Client: The target is 1,4-dihydroxy-2-naphthoyl-CoA hydrolase from Acaryochloridaceae.

Target sequence: MYTRTVRLQDTDAAGVVYFTSALDICHEAFEDSLMGAGIDIRTFFSNPDTATPIIHADIDFLKPSFCGDQLTLQLSTHQLAEDEFEVRYNITAVNKGERLIAKATIRHVCINPINRQRQPLPKELVTWIQRWSLAMS

Starting binder: PSPGERARTRRLQRHQVDRALDFARNSPLGQRLKSFSAEAFDDGVVRIELEADDPDLIRELFKRR

Predicted starting complex, target first:
């Protein structure tokens, strides 16, 4: 479970969380889960032989969120193919009558960044996917 | 919810959709997307979806502003 307070820079002129900020916060939770699995994120994200770029994102805002809201994110992982996975997020605000404010999905593919061809997910990532596959279901 | 709360919610939904569509039209990342949609629903949900063929989406979306 990843917790994060909404900061002013996460919001737009109307004072609500902007959708790119919400997706960035989801990515923070993803990075936190990698660290929880013992993956060194400095090495993982600078690996010259493996990249996992995003090809799809969606988010449903059920309730608006504002600066100062304390968010908790729960995520689950789903391997879609040998070279593809997605992460699904539930975003819950503390002190809301309804606790769920947003749901998101971010889908990644695995490529070799030099030749940009698809390749199988590395073993450590498959292990992480298996470990987090039951967190929200 | 009260009529005033419902009106505020609709205004915020419209704003969220407008900001998302502005991103798609006017940002370098948005202009490189394969597809983009933003829609407000009667139940209060705002749904935003984007797809990309280009791995540079990560650099723009997940770099700190």

Consultant: Every structure and binding effect discussed here comes from computed models of the complex, and none is measured.

Client: What does H15Y/V45M do to the starting binder?

Consultant: It is predicted to leave binding about the same. Binder His15, in the first helix, hydrogen-bonds to target Asp12. Tyrosine gives up that bond but still rests against target Asp12 and Ala14. On the binder's second strand, Met45 meets target Asp60 and Leu62 just as valine does. The starting design remains the baseline.

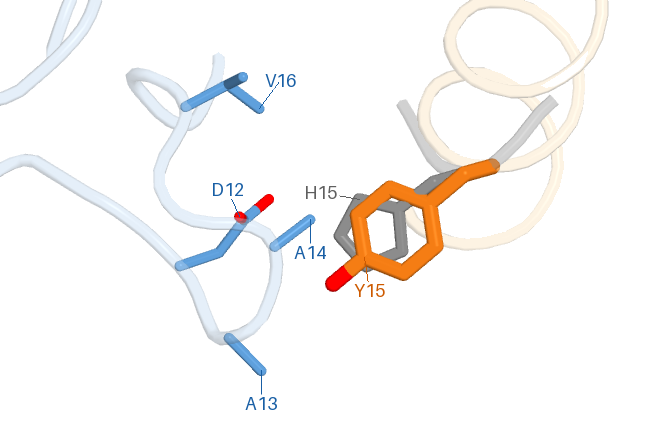
H15Y near target Asp12 and Ala14, with the old side chain in gray, the new one in orange and target residues in blue. Here and below, any dashes link polar atoms that lie close in one sampled model; some don't hold up in repeat predictions, and the text doesn't count them.

Client: How about R47Y/R65M?

Consultant: That variant is predicted to weaken binding greatly, and is set aside. In the baseline, binder Arg47 on the second strand forms a salt bridge with target Asp60, and the binder's terminal Arg65 hydrogen-bonds to target Ser21. Losing these polar side chains may be the cause, but the variant cannot be placed reliably on the target, so its contacts are unknown.

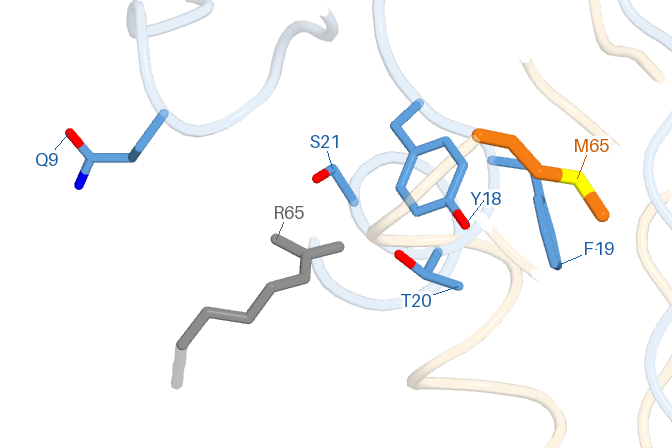
R65M, overlaid on the baseline's pose, near target Gln9, Thr20 and Ser21.

Client: And L61I?

Consultant: It is predicted to strengthen binding. Both leucine and isoleucine at this position in the binder's third helix only graze target Thr20, so direct contact doesn't explain the gain. The neighboring binder Phe62 picks up target Ala57, however, which suggests that the different branching helps seat that ring. L61I joins the baseline.

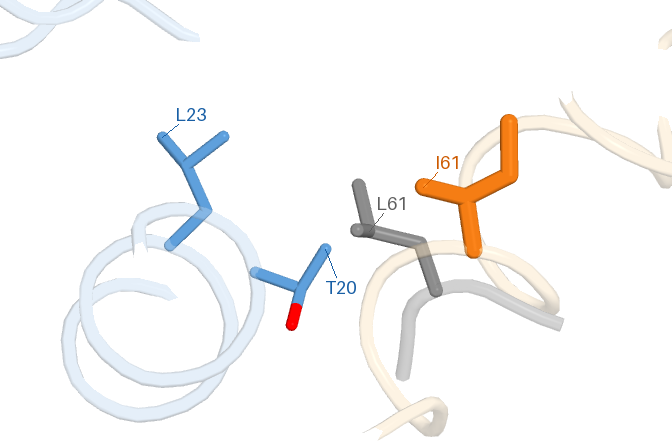
L61I beside target Thr20 and Leu23.

Client: What happens with Q16M/P55Q?

Consultant: Predicted binding hardly moves, and neither edit is kept. In the binder's first helix, Met16 retains target Val16 and adds Phe61. Binder Pro55, in a loop, lies against target Pro53 and Arg116; glutamine keeps Pro53, reaches Ile111 and hydrogen-bonds to Arg116. Binder Arg59 also gains hydrogen bonds to target His27 and Thr52. The cost of taking polar groups out of water may offset these additions.

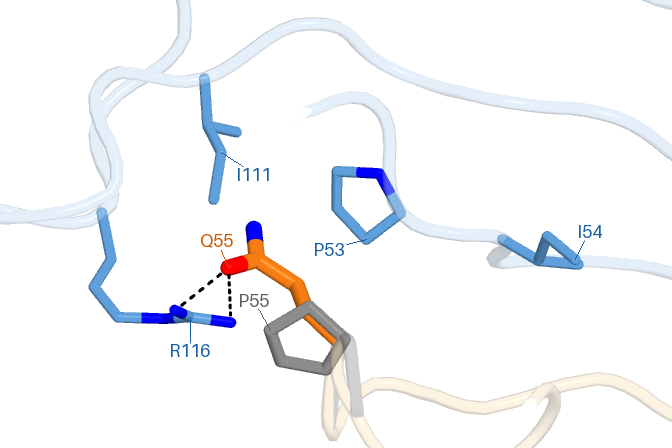
P55Q among target Pro53, Ile111 and Arg116.

Client: What about F23K/F36A?

Consultant: The pair is predicted to weaken binding sharply, so the baseline stands. Binder Phe23 in the first helix and Phe36 in the first strand both press against target Phe19. Lys23 still reaches that ring, but Ala36 has no lasting contact with the target. Removing hydrophobic cover while bringing in a charge is probably costly, though the two effects can't be separated.

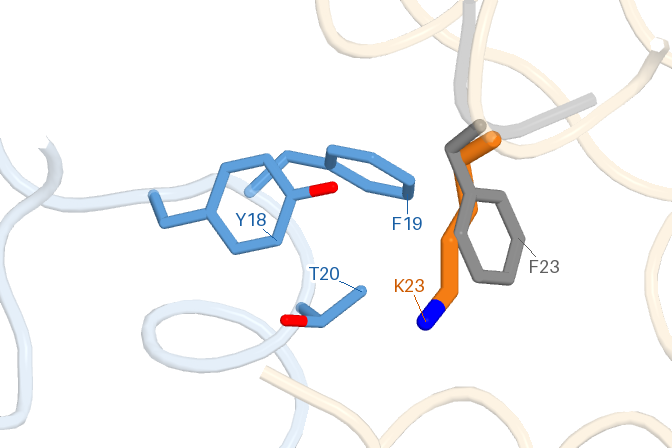
F23K beside target Tyr18, Phe19 and Thr20.

Client: How does P55L fare?

Consultant: No real change in binding is predicted. Leucine in this binder loop keeps target Pro53 and trades Arg116 for Ile111, while binder Val45 loses target Leu62. It looks like an even exchange, and the baseline keeps proline.

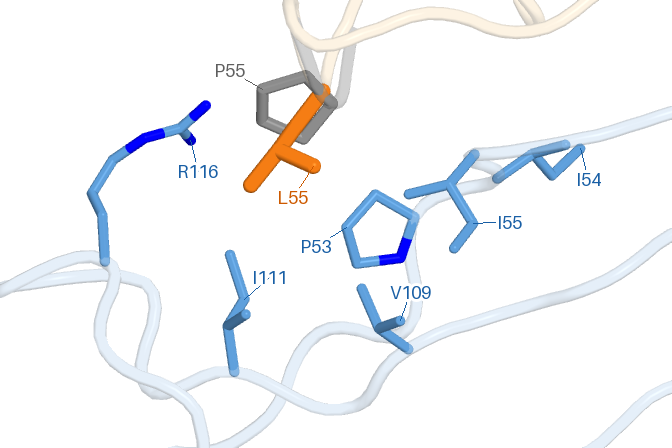
P55L near target Pro53, Ile111 and Arg116.

Client: And V45S/F62M?

Consultant: Binding is expected to stay about level, so neither is adopted. Binder Phe62 sits among target Leu23, Asp24, His27, Ile54, Ala57 and Ile106. Methionine loses Ala57 and Ile106 but seems bulky and hydrophobic enough to substitute. Binder Ser45 keeps target Leu62 and lets go of Asp60, while binder Arg47 gains a salt bridge to target Asp58.

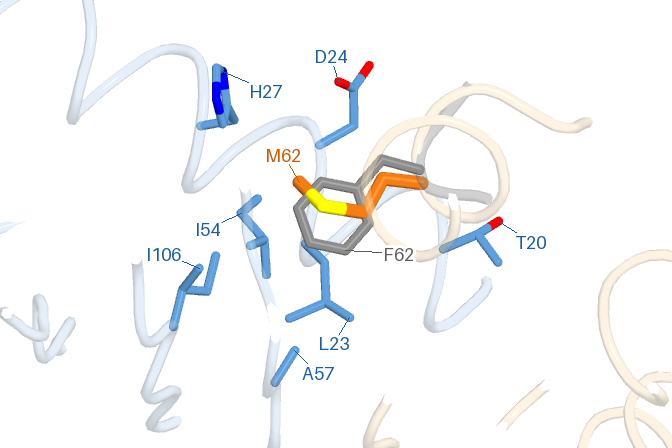
F62M among target Leu23, Asp24, His27 and Ile54.

Client: What does F36I/I61K do?

Consultant: It is predicted to weaken binding and is dropped. Binder Ile36 only skims target Phe19, where phenylalanine makes firm contact. Binder Lys61 exchanges a faint touch on target Thr20 for one on Asp24. Nearby, binder Ile58 gains a backbone hydrogen bond to target Ile54 but loses Ile55 and His56. Thinner cover on target Phe19 or a shifted third helix could be responsible.

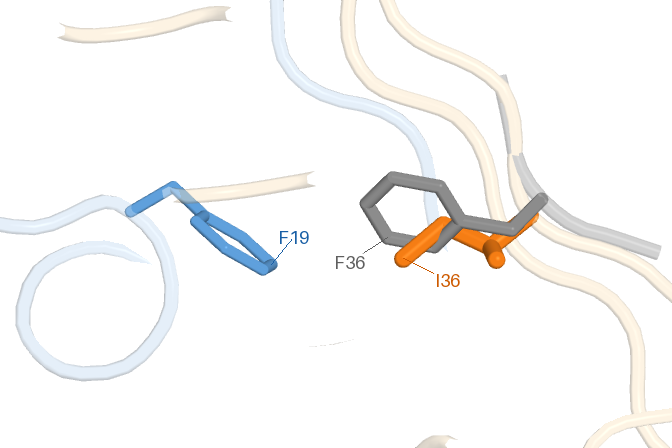
F36I next to target Phe19.

Client: What comes of L12W/Q16V?

Consultant: Together they are predicted to strengthen binding. In the first helix, binder Leu12 contacts target Val16, Pro64 and Phe66, whereas tryptophan lies along target Phe61, Leu62, Lys63 and Pro64. Binder position 16 gives up target Val16 and just brushes Phe61, and binder Val45 loses target Leu62. The broad indole plausibly suits this stretch, though neither edit is tested alone. Both join Ile61 in the baseline.

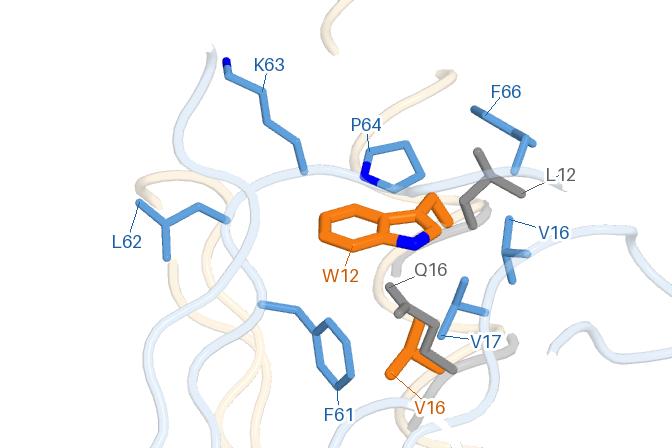
L12W/Q16V with target Val16, Phe61, Leu62, Lys63 and Pro64.

Client: How does V45S/F62M behave on this baseline?

Consultant: Again, predicted binding is essentially unchanged. Serine moves the contact of binder position 45 from target Asp60 to Leu62, and binder Met62 keeps all of the ring's partners except target Ala57. Binder Leu50 also stops packing against Ala57, and binder Arg65 loses a hydrogen bond to the backbone of target Gln9. The edits are not carried forward.

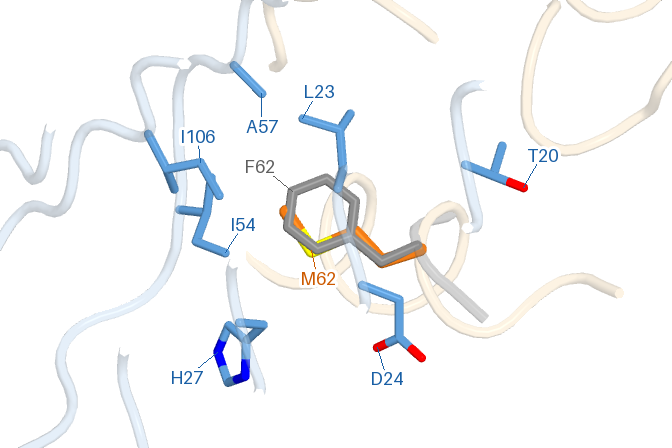
F62M with target Leu23, His27, Ala57 and Ile106.

Client: And L50M?

Consultant: It comes out about neutral for predicted binding. Like leucine, Met50 on the binder's second strand lies against target Ala57 and shares a backbone hydrogen bond with it. The longer side chain also reaches target Phe19, with no evident benefit, so leucine stays.

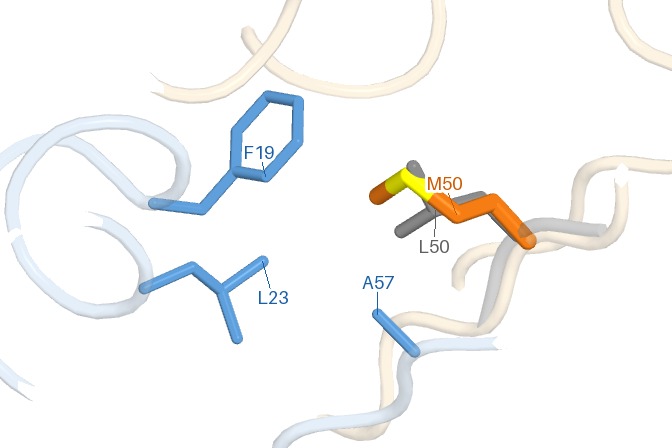
L50M near target Phe19, Leu23 and Ala57.

Client: What is the effect of A20R/V46I?

Consultant: This variant is predicted to weaken binding severely and is discarded. Binder Ala20, in the first helix, fits against target Phe19, while arginine finds no stable partner. Binder Ile46 preserves valine's backbone hydrogen bond to target Phe61. Packing is also lost between binder Leu50 and target Ala57, and between binder Phe62 and target His27. I suspect a long, charged side chain doesn't fit in alanine's place, but V46I may contribute.

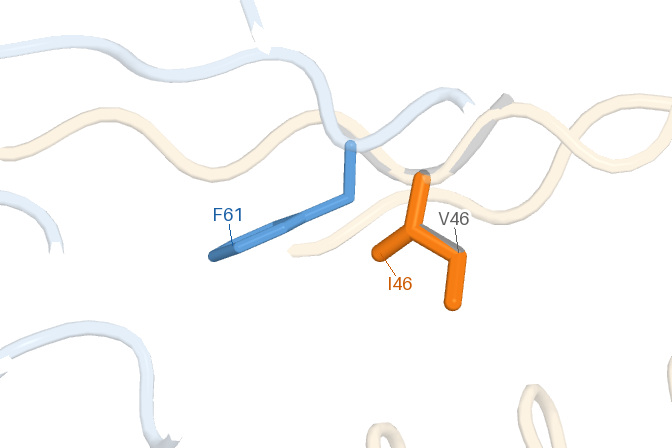
V46I beside target Phe61.

Client: How about I48T/R59K?

Consultant: It is predicted to weaken binding, leaving the baseline as it is. On the second strand, binder Ile48 touches both target Phe19 and Phe61. Threonine keeps Phe19 and the backbone bond to target Ile59, but loses Phe61. In the third helix, binder Arg59 scarcely meets target His27, whereas lysine rests on it and forms a salt bridge with target Asp24. The lost hydrophobic contact may outweigh that gain, although the edits aren't separated.

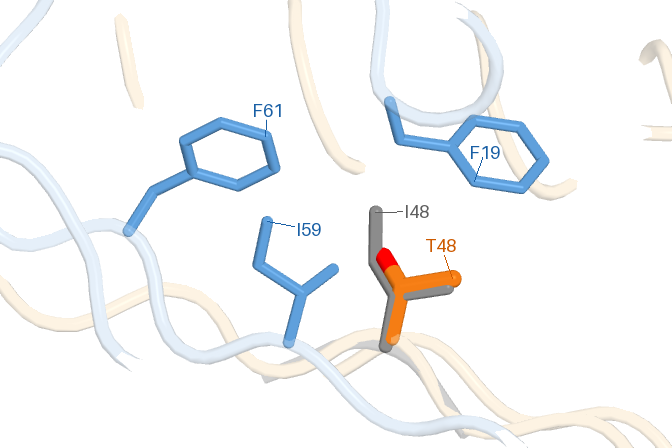
I48T among target Phe19, Ile59 and Phe61.

Client: And F36M/I61N?

Consultant: These edits are predicted to weaken binding, and neither is retained. Binder Met36 maintains contact with target Phe19, but Asn61 loses isoleucine's light touch on target Thr20. Among other shifts, binder Ile58 loses target His56, and binder Arg64 loses its backbone hydrogen bond to Thr20. Asparagine is polar and a poor helix former, so it may unsettle the binder's third helix.

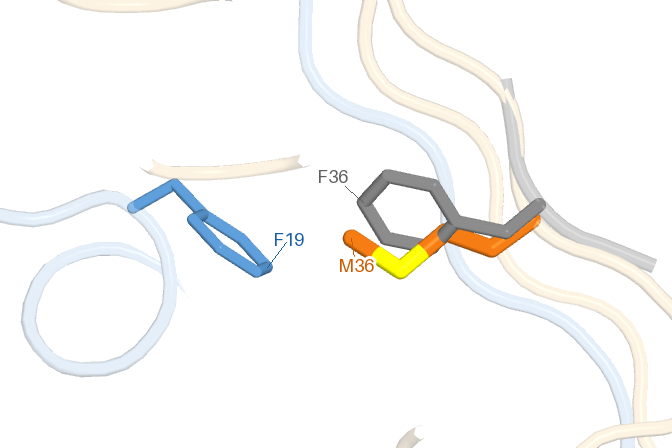
F36M next to target Phe19.

Client: What about F36M/P55F?

Consultant: Modelled binding is about the same as for the baseline, which stays. Binder Met36 again meets target Phe19. Binder Phe55 extends from proline's contact with target Pro53 to target Ile55, Val109, Ile111 and Arg116. This points to I61N as the liability in the previous variant, unless the new ring is masking a cost of Met36.

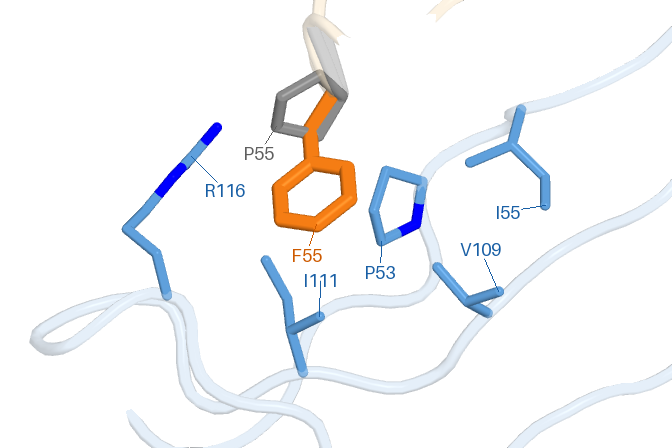
P55F among target Pro53, Ile55, Val109, Ile111 and Arg116.

Client: What does L50M/F62M give?

Consultant: The prediction is little change in binding. Binder Met50 keeps its hold on target Ala57 and adds Phe19, while binder Met62 occupies phenylalanine's site without reaching Ala57. Both positions appear to accept a flexible hydrophobic side chain, but neither edit is taken up.

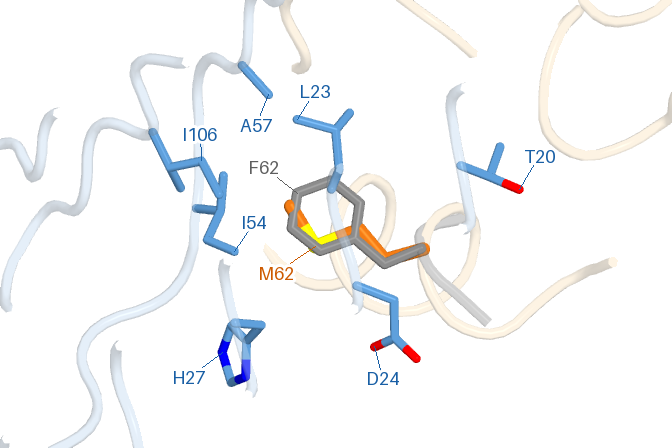
F62M near target Leu23, Ile54, Ala57 and Ile106.

Client: And I61L?

Consultant: Restoring leucine is predicted to weaken binding. Either residue makes only glancing contact with target Thr20, but with leucine, binder Phe62 loses target Ala57 and Ile106, and binder Arg64 loses its backbone bond to Thr20. That supports the idea that binder Ile61 acts by positioning its neighbors, and it stays.

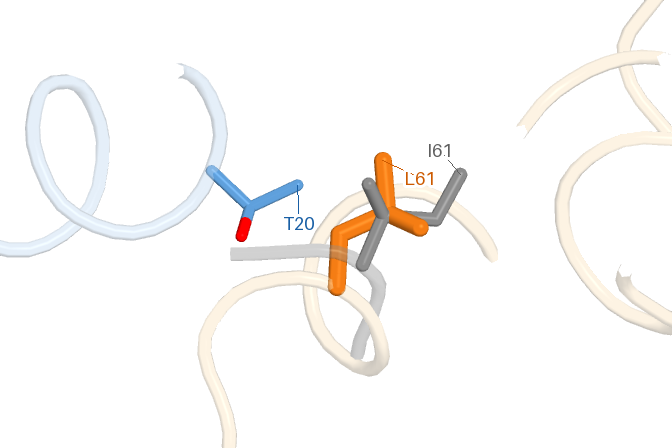
I61L beside target Thr20.

Client: Which design comes out best overall?

Consultant: The one carrying L12W/Q16V/L61I, which is predicted to bind far better than the start.

Its sequence: PSPGERARTRRWQRHVVDRALDFARNSPLGQRLKSFSAEAFDDGVVRIELEADDPDLIREIFKRR

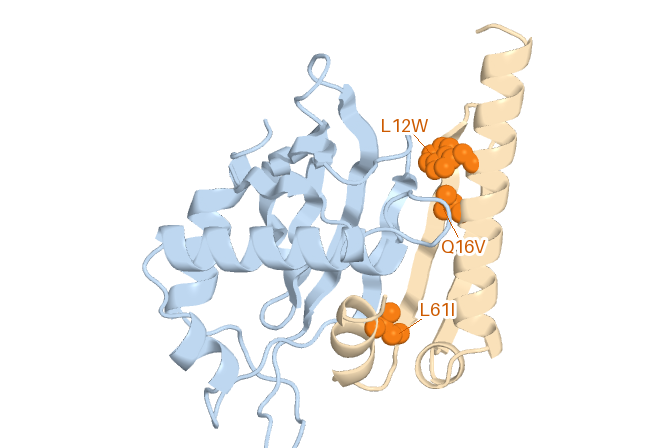
The whole complex, with the target in pale blue, the binder in pale orange and the L12W/Q16V/L61I side chains as orange spheres.

Client: So what does this target want from a binder?

Consultant: The predictions favor a strand paired with the target's own, through backbone hydrogen bonds from binder Val46, Ile48, Leu50 and Ala52 to target Phe61, Ile59, Ala57 and Ile55. They also favor hydrophobic cover around target Phe19, supplied by a small Ala20 and the bulkier Phe23, Phe36 and Ile48 of the binder. In the binder's helices, they prefer Trp12 together with Val16, isoleucine over leucine at 61, and a large nonpolar residue, phenylalanine or methionine, at 62. Binder Arg47 and Arg65 supply positive charges opposite target Asp60 and Asp10.

Binder positions 45 and 55 seem tolerant, and extra contacts at 50 or 55 bring no clear predicted gain. On the evidence of paired edits, the things to avoid are charged or polar side chains facing target Phe19, a shortened side chain at binder position 36, lysine or asparagine at 61, and replacing Arg47 and Arg65 together.